The target is the Imm33-like domain-containing protein from Mycobacteriales.

Target sequence: MWYQREVADSVGLAAELDFPRYDQYAMTCERFASADTVLMHRYAHEEDQSGWYIGYPGDDHDHDEAQLHHAYLYELAVAKPAIIGFLALPPDCSVLVGGGAPLVVRHREPLPVREGSLLATMFGDDQTP

Starting minibinder sequence: MSEREIIILKFQLEMLKEVLKQLKKILRRREKSGKPDPKEFKRLKEAIEKIEKKIEEAEKKLQ

Modelled complex:
Amino acid sequence: MWYQREVADSVGLAAELDFPRYDQYAMTCERFASADTVLMHRYAHEEDQSGWYIGYPGDDHDHDEAQLHHAYLYELAVAKPAIIGFLALPPDCSVLVGGGAPLVVRHREPLPVREGSLLATMFGDDQTP
Amino acid sequence: MSEREIIILKFQLEMLKEVLKQLKKILRRREKSGKPDPKEFKRLKEAIEKIEKKIEEAEKKLQ
């Protein structure tokens, strides 16, 4: 998907694209769809698991485990379309989406958004006069 | 809508159309399988309907 490629390129990860299948599973919480800001993290994955955890910030997995469940990735993409562009990021990426410019972190290090990139165009620093 | 919001909506619309295309391919494969799981088939059809509505809503906002 070209959009996912452009998002990955925005943070210097175009060479490490890892396209999921939309009928793979992801882990989520029941409040994810109502959150203004979504927190995503991709674990190592195989077979029918996309590796994605999709929740919200301030959630150090202190949710009751009864609130966590698997869903098809396509169900989450439909529920919150803002996540679609980030789904091809490689394992050990985290993304904060919503409420402003997205933040992408890999190996616990924030990744800068490249000037002139898709993410810079959509959310970039040209907001200030 | 602001110019920024229009740009974001246009890209989101393109992404939704691609996801819909992929879901329809998955649906066709499962229809041909001969032993489709009814629960998974229902979930997939529901997702297709929801994404079609989101595409229609986005297209109206862009007109």

Every structure and binding outcome here is a computed prediction, with no laboratory measurement behind it.

With the starting design as the baseline, does the change E40R make a better binder?

Result: No, it is predicted to be a poorer one. On the binder's second helix, E40 lies against the target's Y72 and hydrogen bonds to it. Arginine keeps both interactions and adds a hydrogen bond to the target's Y25, but binder I51 loses touch with target V78. The extra bond may not repay that loss of nonpolar contact.

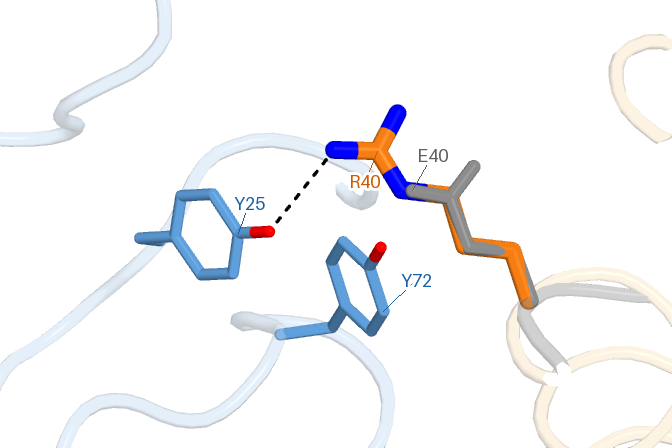
E40R beside target Y25 and Y72, with the old side chain in gray, the new one in orange and target residues in blue. The close-ups each come from a single predicted structure, whose polar contacts are dashed; the text counts only contacts that most of the models share.

Do R4I and V19Y together hurt or help binding?

Result: They hurt badly, by prediction. Both sit on the binder's first helix, where R4 rests on target M122 and F123 and forms a salt bridge with D126, while V19 nestles against target Y22 and I84. The variant cannot be placed reliably on the target. Losing the arginine or crowding the valine's site could each be responsible.

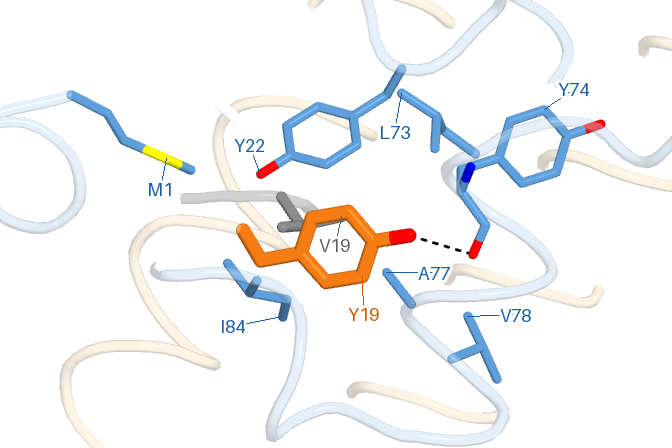
V19Y with nearby target residues, including Y22, Y74 and I84.

What is the expected outcome of R43E with K50E?

Result: Binding is likely to be greatly impaired. Binder R43 leans on target Y72 and pairs with E75, whereas glutamate puts a negative charge next to that acid. Binder position 50 still touches target V78. The first helix gains contacts with target Y3 and Y22, but binder L44 loses its backbone hydrogen bond to target Y74. Repulsion from E75 is a plausible cause, though this round does not separate the changes.

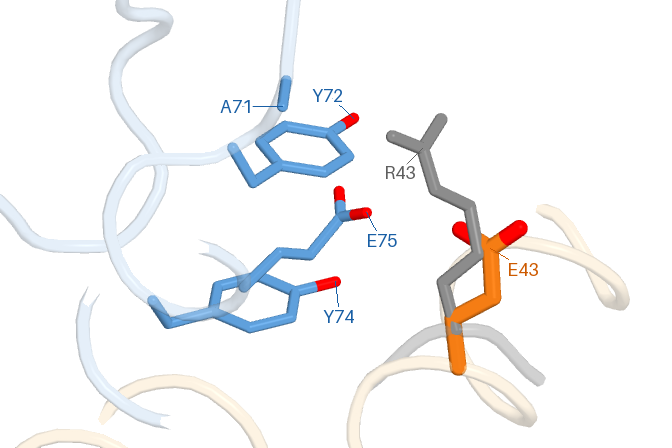
R43E near target Y72, Y74 and E75.

Is A47I an improvement over the baseline?

Result: No, it is a large predicted step backward. The small A47, on the binder's second helix, sits directly against target Y74. With isoleucine there, no dependable complex emerges. The likely reason is that a branched side chain needs more room than this close approach allows.

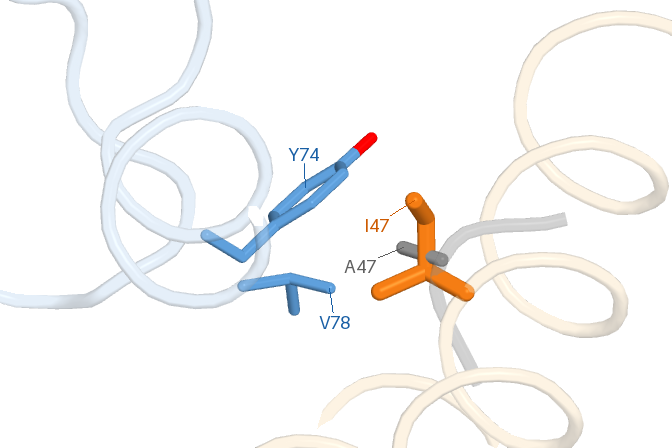
A47I beside target Y74 and V78.

Is binding enhanced by R4W?

Result: No, it is sharply diminished in the prediction. Tryptophan touches target T121 and M122 but gives up the arginine's contact with F123 and its salt bridge to D126. Binder I8 also comes away from target M122. A rigid, uncharged ring appears to be a poor substitute for a flexible, positive side chain here.

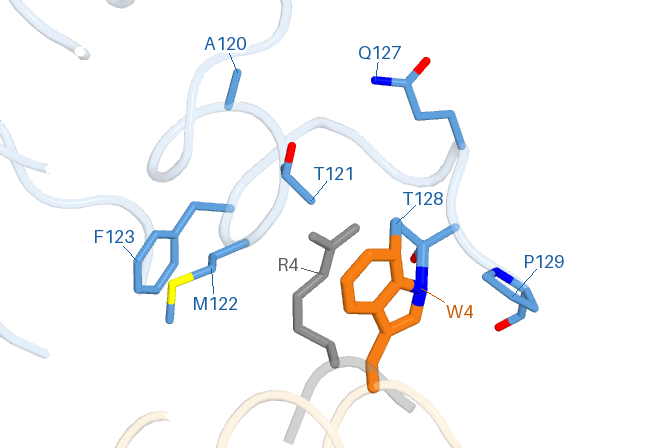
R4W with target residues including T121, M122 and F123.

How is binding affected by I8M with L23A?

Result: Negatively, according to the prediction. Binder I8 touches target M122 and F123, and methionine retains only M122. Shortening binder L23 to alanine removes its contact with target Y74, and binder L44 loses its backbone hydrogen bond to that tyrosine. New contacts from binder V19 to target A77 and binder I26 to target Y22 apparently do not compensate. Either change could account for the decline.

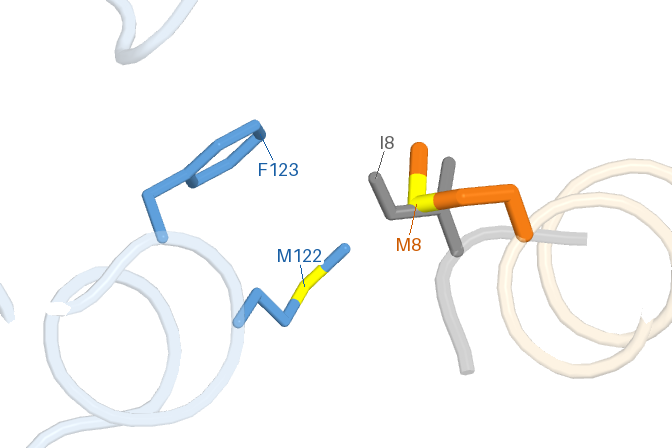
I8M next to target M122 and F123.

Does L44F give a better binder than the baseline?

Result: No, a much poorer one is predicted. Binder L44 lies against target Y74 and shares a backbone hydrogen bond with it. Phenylalanine still meets Y74 and reaches target D23, and binder I26 picks up target Y22, but the hydrogen bond disappears. The bulkier ring may disturb how the helix seats around Y74.

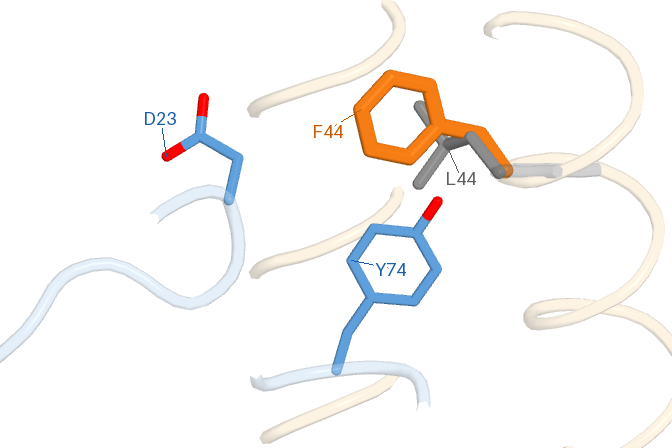
L44F with target D23 and Y74.

Do F11Y and R43N hurt or help?

Result: They are predicted to hurt. On the binder's first helix, F11 contacts target W2, Y3, L118 and M122, and tyrosine keeps all but Y3. Asparagine at binder position 43 only grazes target Y74 and E75, giving up the salt bridge and the contact with Y72. Other contacts shift both ways, and binder L44's backbone hydrogen bond goes. Losing the charge pair may matter, but so may adding a hydroxyl to a largely nonpolar patch.

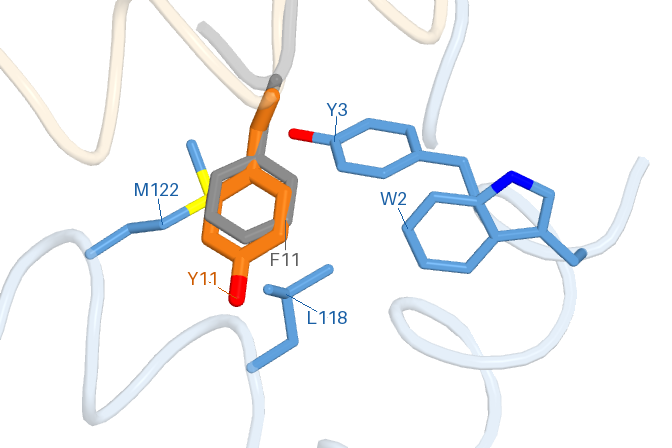
F11Y among target W2, Y3, L118 and M122.

What outcome should be expected from A47P?

Result: Binding is likely to be severely impaired. Proline keeps the alanine's contact with target Y74 and adds V78. However, the salt bridge from binder R30 to target D23 is lost, as are binder E40's nonpolar contact with target Y72 and binder L44's backbone hydrogen bond. Proline cannot donate a helical hydrogen bond, so it probably distorts the second helix.

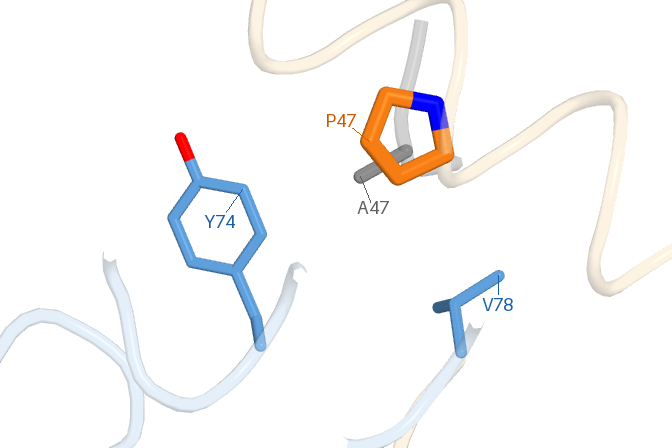
A47P beside target Y74 and V78.

Is R43K with L44W an improvement?

Result: No, the prediction is a major step backward. Lysine preserves the salt bridge to target E75 but leaves Y72. Tryptophan touches target D23 and Y74, and a different hydrogen bond to Y74 replaces the backbone one. Farther off, binder I8 and E18 lose target F123 and M1, respectively. Given the L44F round, the large ring is a suspect, although lysine may contribute.

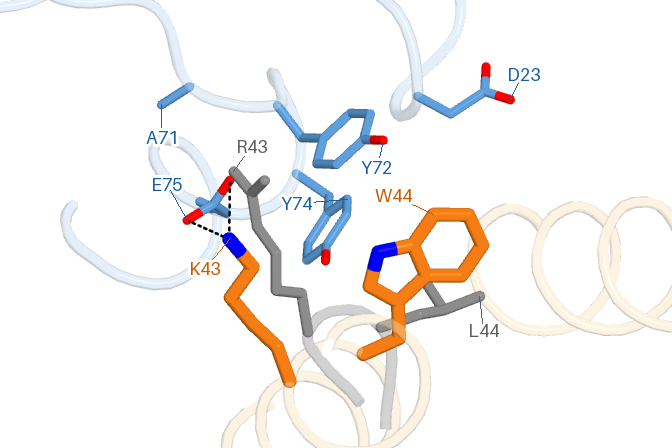
R43K and L44W near target D23, Y72, Y74 and E75.

Is binding enhanced by F11I with A47G?

Result: Yes, predicted binding is enhanced, and this variant becomes the baseline. Isoleucine keeps target Y3 and M122 while releasing W2 and L118, and glycine only brushes target Y74. Binder K54 gains target P81, but binder E18 and K50 lose contacts and L44 loses its backbone hydrogen bond. The contacts alone do not explain the gain. Smaller residues may let the helices settle better, which fits the other rounds at position 47, but neither change is tested alone.

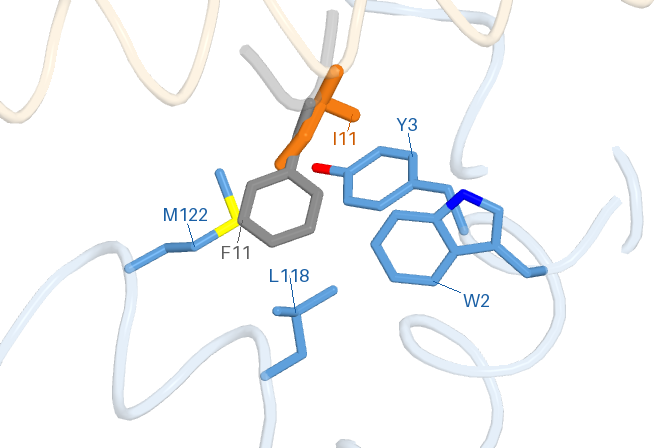
F11I among target W2, Y3, L118 and M122.

How is binding affected by R4Y with L16F?

Result: Negatively, in the model. In the new baseline, binder R4 hydrogen bonds to the backbone of target M122, whereas tyrosine merely skims that region. Phenylalanine extends binder L16's contacts from target P81 and I84 to A77 and V78. Binder K50 regains V78, but binder K54 loses both V78 and P81. The lost hydrogen bond or displacement of K54 could explain the decline.

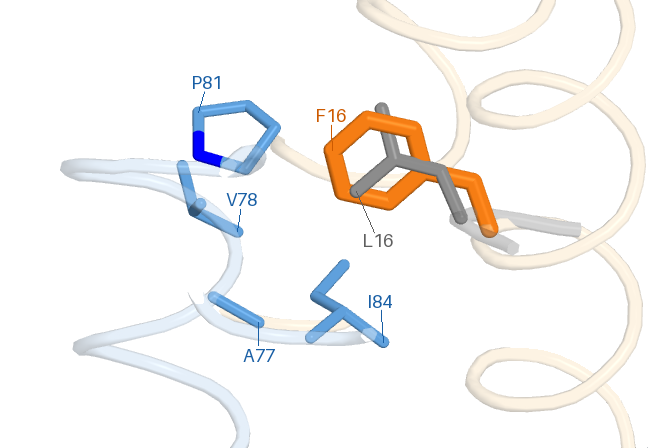
L16F with target A77, V78, P81 and I84.

Does L16M make a better binder?

Result: Yes, it is predicted to be better, and it joins the baseline. Methionine stays on target P81 and lets go of I84. Meanwhile binder M15 reaches target G85, binder L44 recovers its backbone hydrogen bond to target Y74, and binder K50 replaces K54 against target V78. An unbranched, flexible side chain may allow its neighbors to fit more comfortably.

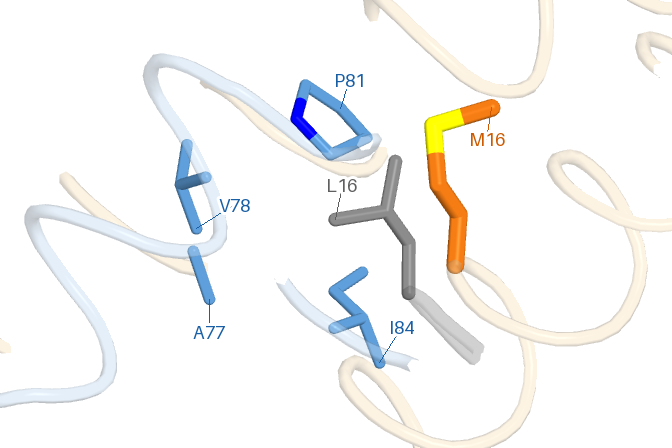
L16M with target A77, V78, P81 and I84.

Do I26S and L44M hurt or help?

Result: They hurt, as modelled. Serine trades binder I26's close contact with target D23 for a hydrogen bond, while methionine preserves the leucine's interactions with target Y74. Binder R4 and E14 gain hydrogen bonds to target M122 and W2, respectively, but binder K54 loses one to the backbone of target A79. The contacts offer no clear cause, though serine covers less surface and favors helices less than isoleucine.

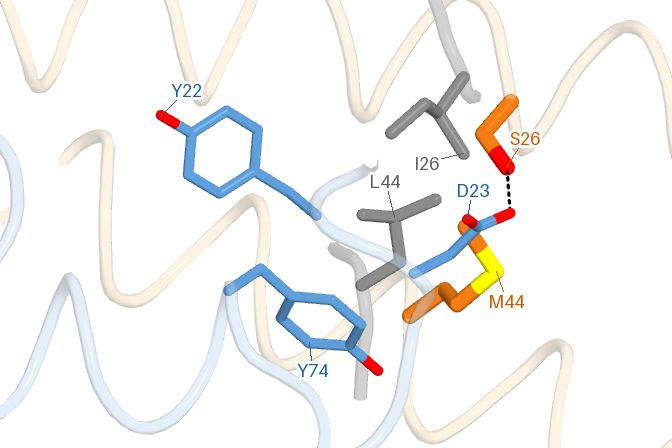
L44M and I26S near target Y22, D23 and Y74.

What is the expected outcome of I8R?

Result: Binding is likely improved, and the change is carried forward. Arginine keeps the isoleucine's contacts with target M122 and F123 and adds a hydrogen bond to the M122 backbone. These residues lie at the end of a target helix, where backbone carbonyls are often free. Arginine probably suits the spot because its stem covers nonpolar surface while its tip donates a hydrogen bond.

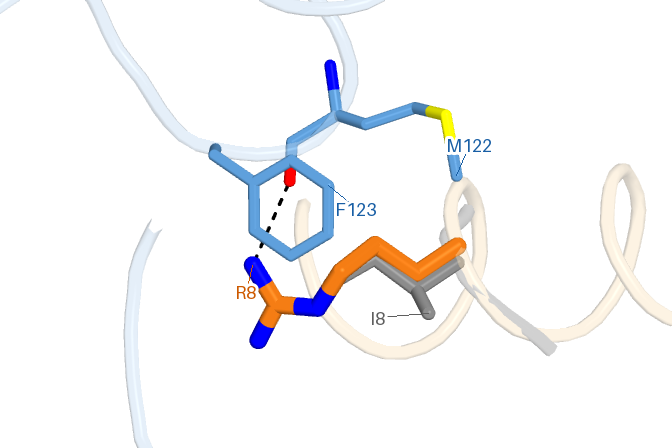
I8R next to target M122 and F123.

Is L44Y an improvement over the baseline?

Result: No, it is a predicted step backward. Tyrosine retains the leucine's contact and backbone hydrogen bond with target Y74. Binder I26 gains target Y22, but binder E40 no longer lies snugly against target Y72. Since the hydrogen bond survives, ring bulk seems a better general explanation for the aromatic results at position 44.

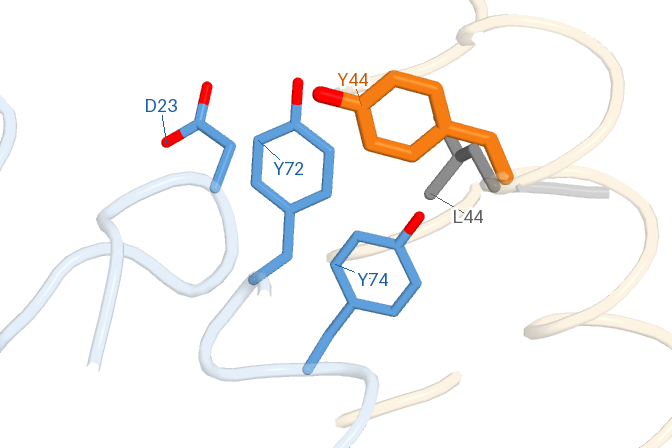
L44Y among target D23, Y72 and Y74.

Is binding enhanced by Q12M?

Result: No, predicted binding is essentially unaltered, so the baseline keeps Q12. This glutamine on the binder's first helix touches target P81, and methionine adds A82. The extra nonpolar contact seems to bring little benefit.

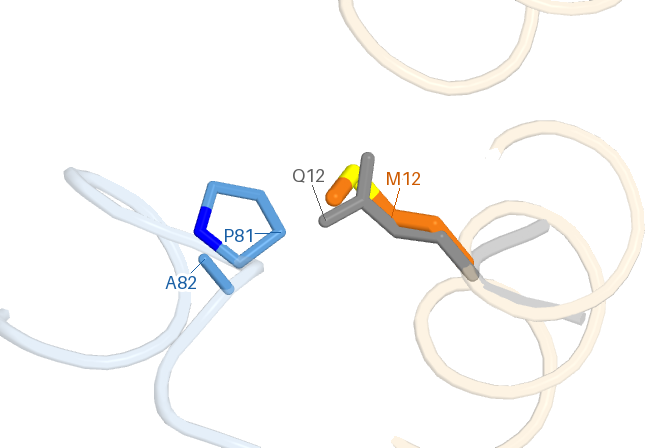
Q12M beside target P81 and A82.

The best design overall carries I8R, F11I, L16M and A47G. It is predicted to bind far better than the starting design, with a confidently modelled interface.

Final sequence: MSEREIIRLKIQLEMMKEVLKQLKKILRRREKSGKPDPKEFKRLKEGIEKIEKKIEEAEKKLQ

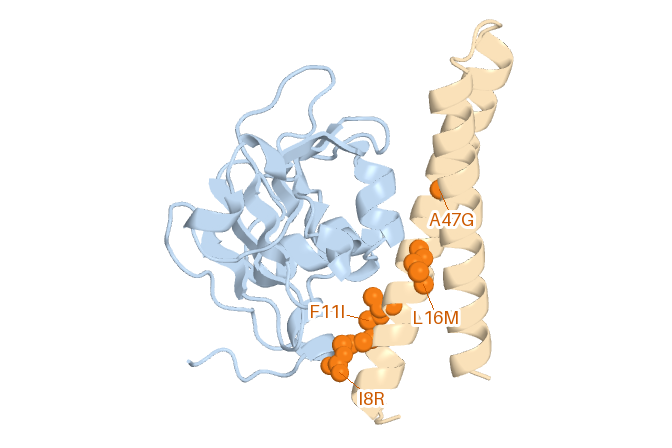
The whole final complex, with the target in pale blue, the binder in pale orange and side chains that differ from the start as orange spheres.

What does this target want from a binder?

On the binder's first helix, the predictions favor arginines at positions 4 and 8 against target M122 and F123, with R8 bonding to the backbone. They favor moderately sized nonpolar side chains along the middle: I11, M15, M16 and V19 collectively cover target Y3, M122, P81, I84 and Y22. Binder L23 meets target Y74, while binder I26 and R30 provide close contact and a salt bridge at target D23. Position 12 accepts glutamine or methionine.

On the second helix, they favor E40 at target Y72, R43 opposite target E75, and leucine at 44 against target Y74. Position 47 appears to need a very small residue, although glycine's benefit is seen only together with F11I. Binder K50 and I51 rest on target V78, and binder K54 bonds to the backbone of target V78 and A79.

The predictions argue against aromatic rings at binder positions 4 and 44, arginine at 40, and isoleucine or proline at 47. With less certainty, because the evidence comes from paired changes, they also disfavor a negative charge facing target E75 and trimming binder L23 or I26. Throughout, a side chain that suits the available space tends to fare better than one that simply touches more of the target.